# Antibody substitutions on a helical face of an insect Suppressor of forked domain

The binder, an antibody Fv, covers a largely helical surface on a Suppressor of forked domain-containing protein from Hexapoda, where aromatic and aliphatic side chains lie among charged ones. All structures and binding effects described here are computed, and none has been measured.

Target: MTEERLHIDWGNDKLYRTQKLVEKNPYDLESWSLLLREAQTKHISEVRALYEHLIGIFPNASRYWRIYIEHEVNMLADEIQKL

Starting design: VH: QVQLQESGPGLVKPSETLSLTCTVSGGPLKTRINYWGWIRQPPGKGLEWIGSIDYKEITYYNPSLKSRVTISVDTSKNQFSLKMNSMTAADTAVYYCARLLLGISDDENDNFYLMIAYWGQGTLVTVSS VL: QSALTQPPSVSGAPGQRVAISCTGSSANIGAGYDVHWYQQLPRTAPKLLIYGNDKRLSGVPDRFSGSQSGTSASLVITGLQPEDEADYFCQSQEGSITIQVFGTGTKVTVL

Co-folded model of the target and the binder:
């Protein structure tokens, strides 16, 4: 499986360029901050791979884990309501 | 939306092996925050965790059952499975597959925990001759 | 073989308060493992209600609250409603976050 790039429909050229910045420099925290703010407005299925990539780079950053987990928990609440 | 569906026989003869499969839809099987598990409930009784499997395919089993339980994953079908050997009447129960999700405690150390975020509908397995 | 003890049953009239204890040991709740709570309506699968000791899943009524102290945890239902009649289970970990333990279960009856 060759997935060199994350394919997220940001709908904004600035955000596509920001994603390229973190792909080139994974420690560009300002760029990550911008991407993560926008990611949280999207459905979890669109951005799960971004979160997985992030926590793979920063496995000890509890705040990144919390962002990811919170987004999954929000989707879980929607699923339970439909039941 | 992530959904879980158990499949397998509802009747198993004593001494035979139970084989159940859980099909996961609406999301990938292998993520760092998901464990996949099996839980059972004898009729009119409580819940017993059987075991779980993580994204590295490392398995974790209830110590009281581990000698006869195997959990595995088939990534190509987005499924995980339970095999339980040497079934007896005491093993008659509703078997649930489950999505276990990591969380982080509010303590100073940011310890992880696992909660059962979603349960399948359950399937009754009766052990009878 | 649950490591967590719950009362077999509790009851209350509509509008009243009921509390369900979940008593563990120094090997589980007392070791700092958080407690999660599940509601099981008749003939249905359990569903997550409270996680991380005191966090309500979005959509769960605020009359449900959880707490933890020492080796025990508690689920409190205020303003008891007929639809709250169900079995309730606590869950935590013991020895490792990868080993799950359930409570013995409590049937809540609305009188």

Binder residues carry H: or L: for the heavy or light chain and are numbered sequentially along each; target residues have no prefix. At the start, CDR-H1 reaches R48, E52, W65 and Y68, while CDR-H3 lies over W65 and I69 and forms salt bridges with R66 and E72. The light chain touches V73 and the C-terminal stretch. Each design is made from, and compared with, the current lead.

## The heavy-chain loops near W65 and E52

H:L102K, in CDR-H3, is predicted to improve binding and becomes the current lead. Leucine only grazes W65 and I69, whereas lysine packs against W65, and H:I33 gains a backbone hydrogen bond to E52. A long, cationic side chain may suit the tryptophan ring.

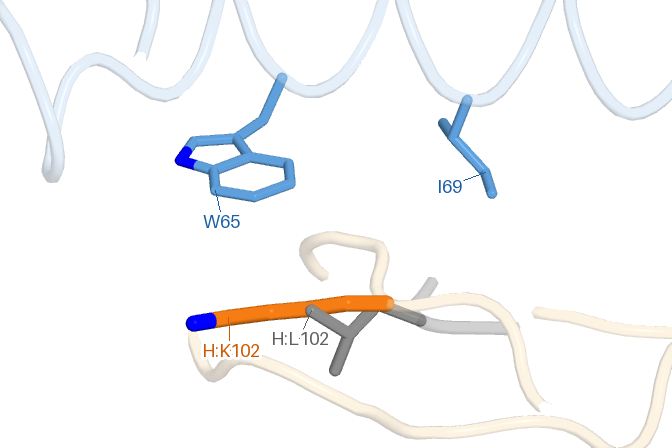
H:L102K beside W65 and I69, with the old side chain gray, the new one orange and target residues blue. In every panel, a dashed line is a polar contact in that particular model; a bond that most other predictions lack is treated as absent in the text.

H:R32I, in CDR-H1, leaves the prediction essentially unchanged and is not kept. The backbone hydrogen bond to E52 survives, and new packing on W65 may offset the lost salt bridge to E52 and contact with G56.

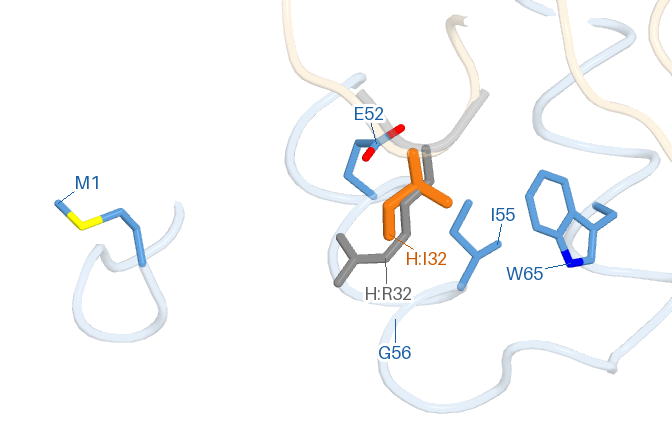
H:R32I with E52, I55, G56 and W65.

H:N111E comes out ahead in the prediction and is carried forward. Neither residue makes a steady target contact from this CDR-H3 position. H:L101 moves from I69 to E72, H:I104 picks up I69 and H:D110 packs on S62, suggesting an indirect effect through the loop's shape.

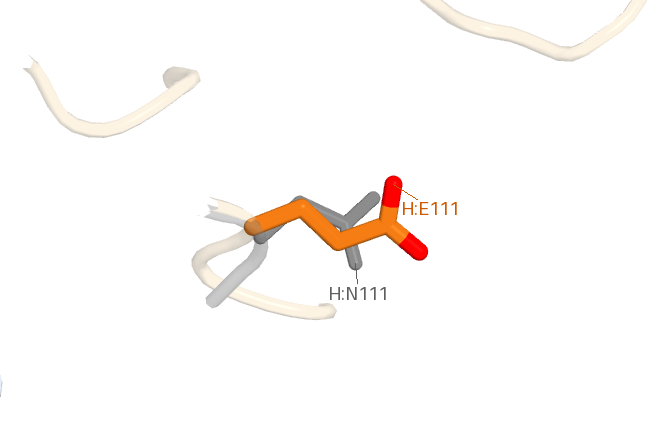
H:N111E, with no target residue near enough to be drawn.

On this new background, H:R32I underperforms in silico. Isoleucine again packs on E52, I55 and W65, but H:I33 and H:L101 lose E72, and H:I104 loses I69. The cost may lie in these neighbors, since the same substitution was tolerated before.

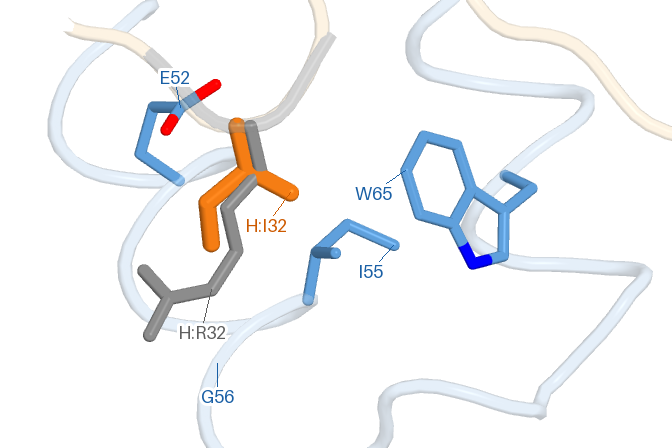
H:R32I in the H:N111E background, with E52, I55, G56 and W65.

## The hydrophobic patch and its rim

The predicted effect of H:K102L + H:D110G + H:F112L + L:I97F is strongly negative. Leucine at H:102 still packs on W65, but leucine at H:112 does not. Glycine gives up the hydrogen bond to S62 and salt bridge to R66 made by H:D110, while L:97 has no steady contact either way. The damage cannot be assigned to one substitution.

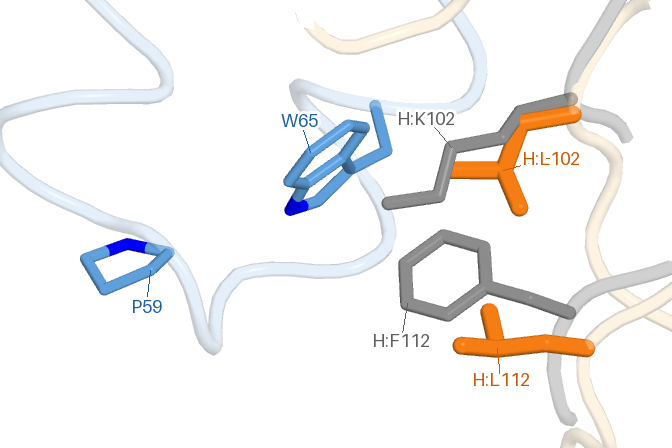
H:K102L and H:F112L with P59 and W65.

H:D106G + H:F112Q + H:A117E + L:S58D is computed to be unfavorable. A salt bridge to R66 and the phenylalanine's packing on W65 disappear, and H:E117 brings a negative charge close to E72. A new backbone hydrogen bond from L:D58 to Q81 apparently does not compensate.

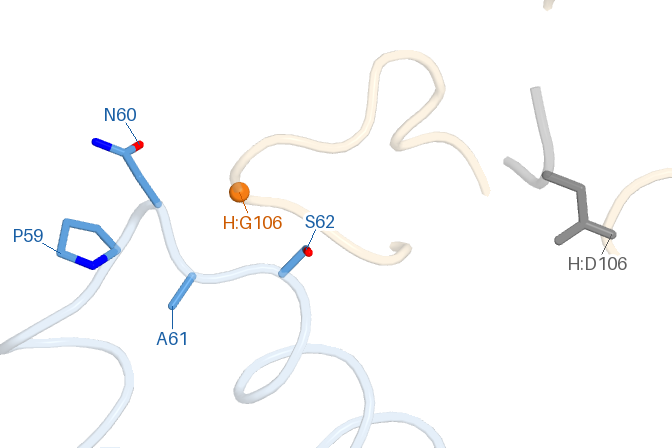
H:D106G near P59, N60, A61 and S62, with the old binder laid onto the new pose.

H:I33Y falls far behind in the prediction, and the complex cannot be modelled with confidence. Isoleucine fits against W65, Y68, I69 and E72 while its backbone bonds to E52. The larger, rigid tyrosine probably cannot be accommodated there.

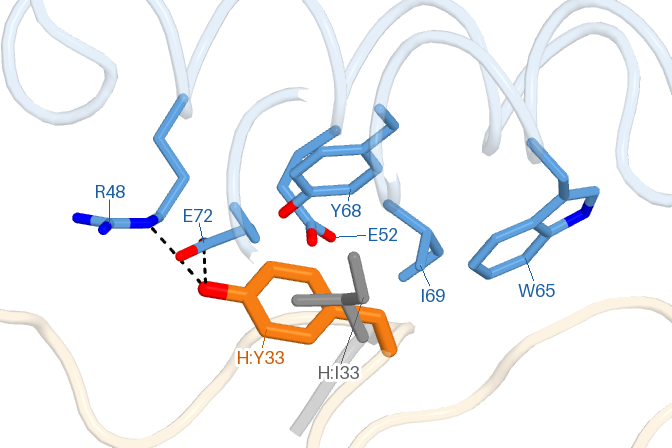
H:I33Y with R48, E52, W65, Y68, I69 and E72.

L:S58N makes no appreciable computed difference, so the lead stands. Both small polar residues merely brush A77 and Q81 from CDR-L2.

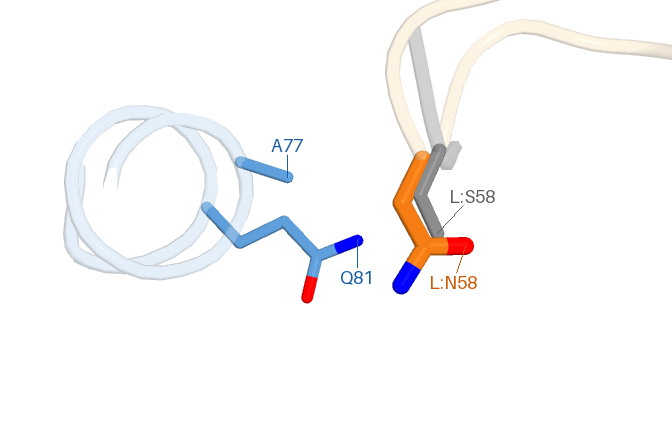
L:S58N beside A77 and Q81.

H:F112E is predicted to impair binding severely. Packing on W65 is lost, and neighboring contacts with I69 and E72 rearrange. Leucine and glutamine also fail to hold W65 from here, which suggests that this pose depends on the aromatic ring.

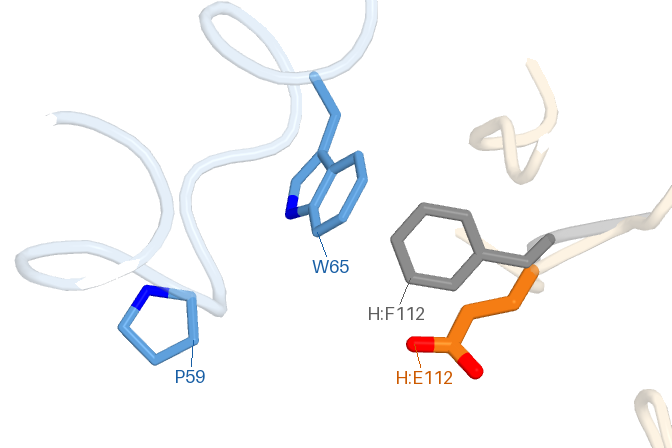
H:F112E with P59 and W65.

Reverting H:K102L alone has a negative predicted effect. Leucine packs on W65 too, but the H:I33 backbone bond to E52 vanishes, even as H:R32 regains its salt bridge. Lysine may therefore help partly by positioning CDR-H1.

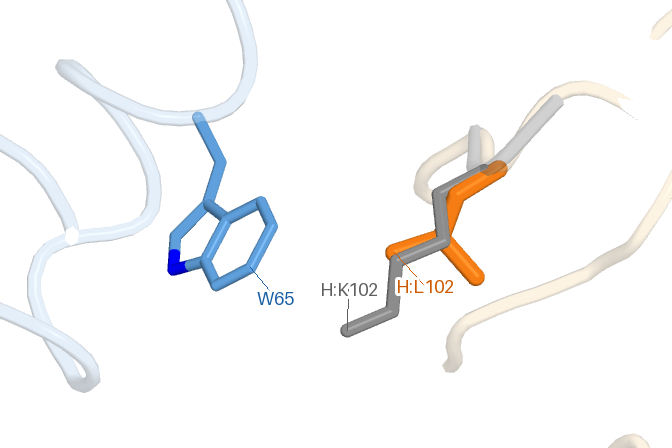
H:K102L against W65.

H:R32G also comes out behind in the prediction. The backbone still bonds to E52, but packing on I55 and G56 is gone, so the side chain appears to contribute in its own right.

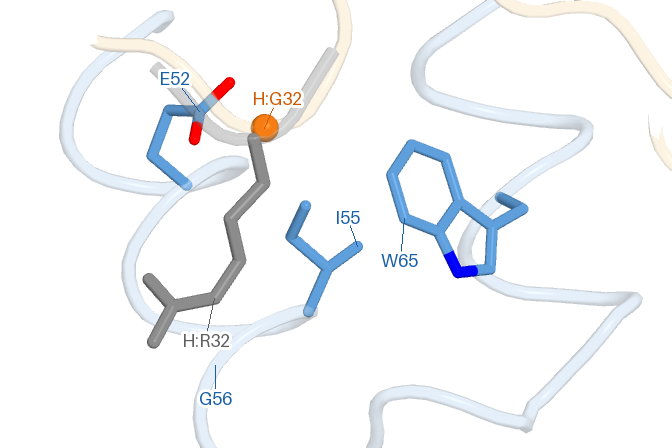
H:R32G with E52, I55, G56 and W65.

## The E52 and R66 flanks

H:K30R + H:R32Q + H:Y118T + L:K55Y outperforms the current lead in silico and replaces it. Glutamine, whose amide can both donate and accept hydrogen bonds, engages the side chain and backbone of E52 and packs on I55. In CDR-L2, tyrosine packs on and hydrogen-bonds to R66, where lysine, of like charge, made no steady contact. H:T118 gives up L76, and H:30 remains out of contact.

The pose shifts as well: the heavy-chain N-terminus releases E79, H:I104 reaches N60 and H:D106 bonds to S62. H:D110 and H:F112 no longer touch the target steadily. The new polar contacts plausibly help, but no substitution is isolated.

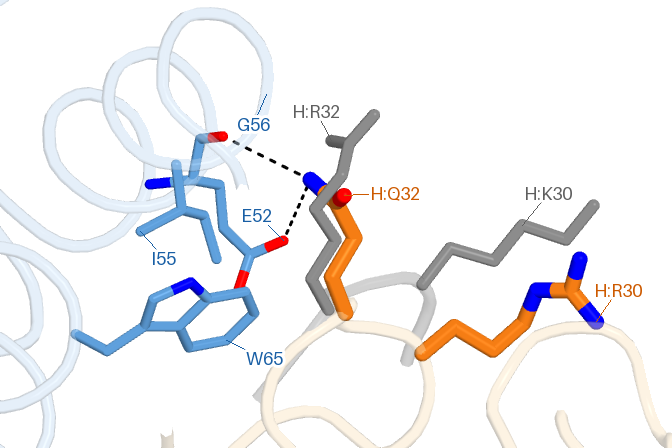
H:R32Q and H:K30R with E52, I55, G56 and W65.

H:P28L + H:T31P + H:F112S + L:Y51G is computed to be highly unfavorable. Glycine removes a framework tyrosine that packs on R66, I69 and E70 and hydrogen-bonds to E70. H:L28 loses R48, although H:P31 reaches it, and H:112 stays out of contact. The pose moves and H:Q32 loses much of its hold on E52, so both flanks may contribute.

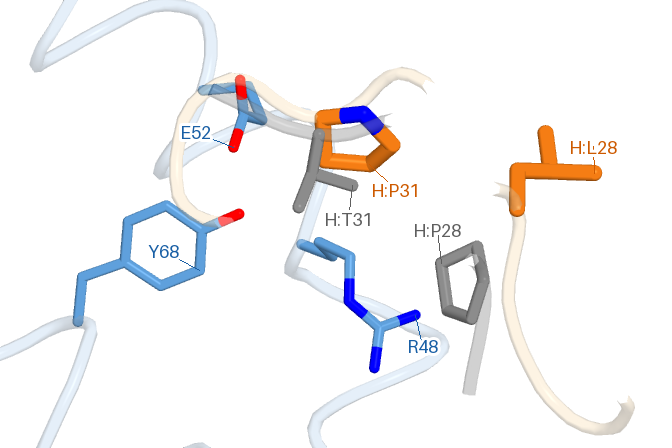
H:T31P and H:P28L with R48, E52 and Y68.

H:D110G alone is neutral in the prediction and is not adopted. In the current pose neither residue engages the target steadily, so this says little about the aspartate's earlier salt bridge.

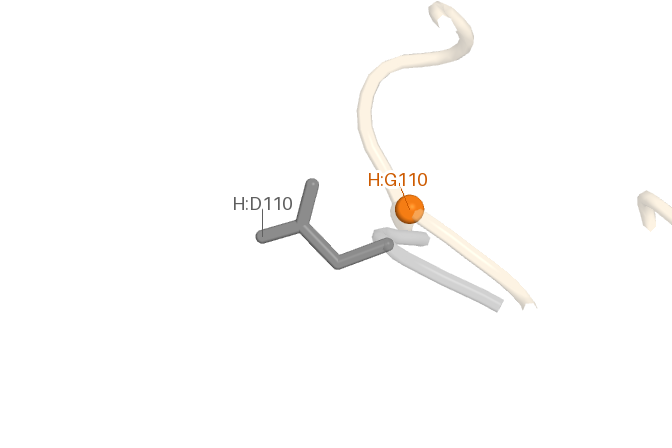
H:D110G, with no target residue within drawing range.

A large negative effect is predicted for H:T31S + H:Q32R + H:I104L + H:F112E. Serine barely reaches E52, and arginine replaces the glutamine's hydrogen bonds with a salt bridge, while H:I33 loses its backbone bond. Leucine preserves the H:104 contacts. H:E112, costly on its own earlier, may matter too, though contacts do not show how.

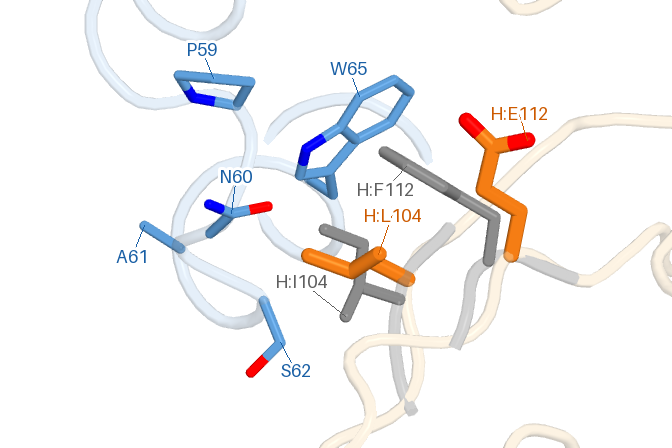
H:I104L and H:F112E with P59, N60, A61, S62 and W65.

By itself, H:I104L leaves predicted binding about level, and the lead is retained. Leucine covers N60, S62 and W65 as isoleucine does, and adds A61, while H:L101 loses I69. This points to the other substitutions as the source of the preceding decline.

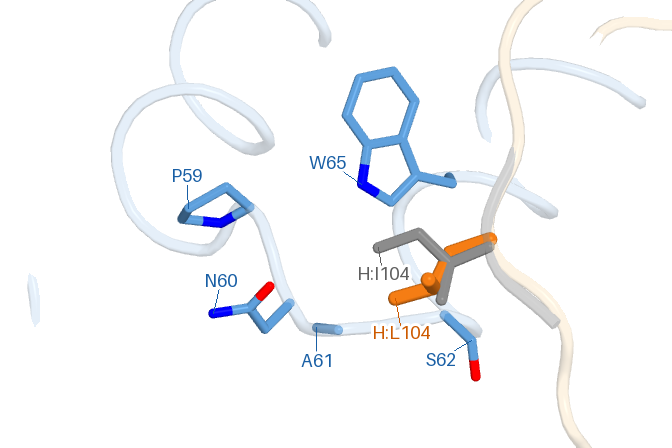
H:I104L against P59, N60, A61, S62 and W65.

H:T31S + H:L101I + H:K102R + H:Y113G underperforms by a wide margin in silico. H:I101 keeps I69 and H:R102 keeps W65, but glycine abandons the tyrosine's packing on I69, and serine loosens contact with E52. The pose shifts, with packing lost at R48 and N60. Removing the ring is a plausible but unisolated cause.

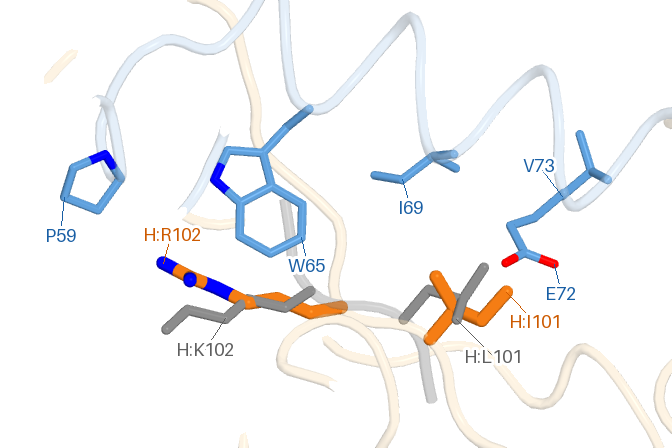
H:L101I and H:K102R with P59, W65, I69, E72 and V73.

## The resulting interface

The best design carries H:K30R + H:R32Q + H:L102K + H:N111E + H:Y118T + L:K55Y. It comes out far ahead of the start in the prediction, with a confidently modelled interface.

Final design: VH: QVQLQESGPGLVKPSETLSLTCTVSGGPLRTQINYWGWIRQPPGKGLEWIGSIDYKEITYYNPSLKSRVTISVDTSKNQFSLKMNSMTAADTAVYYCARLLKGISDDENDEFYLMIATWGQGTLVTVSS VL: QSALTQPPSVSGAPGQRVAISCTGSSANIGAGYDVHWYQQLPRTAPKLLIYGNDYRLSGVPDRFSGSQSGTSASLVITGLQPEDEADYFCQSQEGSITIQVFGTGTKVTVL

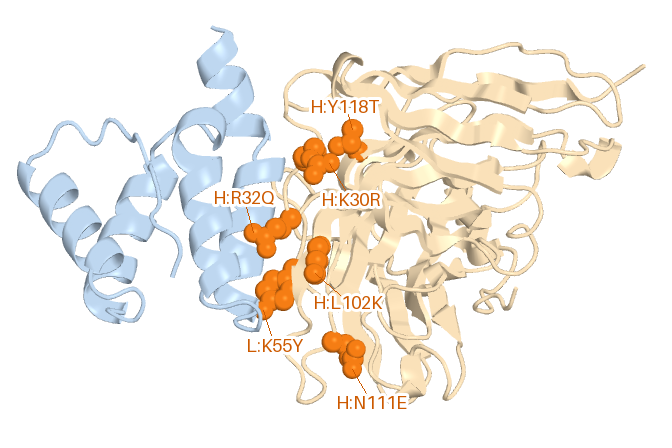
The whole final complex, with the target pale blue, the binder pale orange and side chains that differ from the start as orange spheres.

The predictions favor close packing over W65, Y68 and I69: compact isoleucine at H:33, lysine over leucine at H:102, and either isoleucine or leucine at H:104. H:L101, H:Y113 and H:M115 further cover I69. Glutamate is preferred to asparagine at H:111, apparently indirectly.

Around this center, the favored design gives the target's charged residues polar partners, though these are not tested individually. H:Q32 and the CDR-H1 backbone bond to E52, H:R99 pairs with E72, H:D106 and L:Y55 engage R66, and L:Y51 bonds to E70.

The predictions argue against tyrosine at H:33, glycine at H:32 and glutamate at H:112, where every design lacking phenylalanine falls behind. With less certainty, they also discourage stripping the rings from H:113 or L:51 and placing an acid near E72.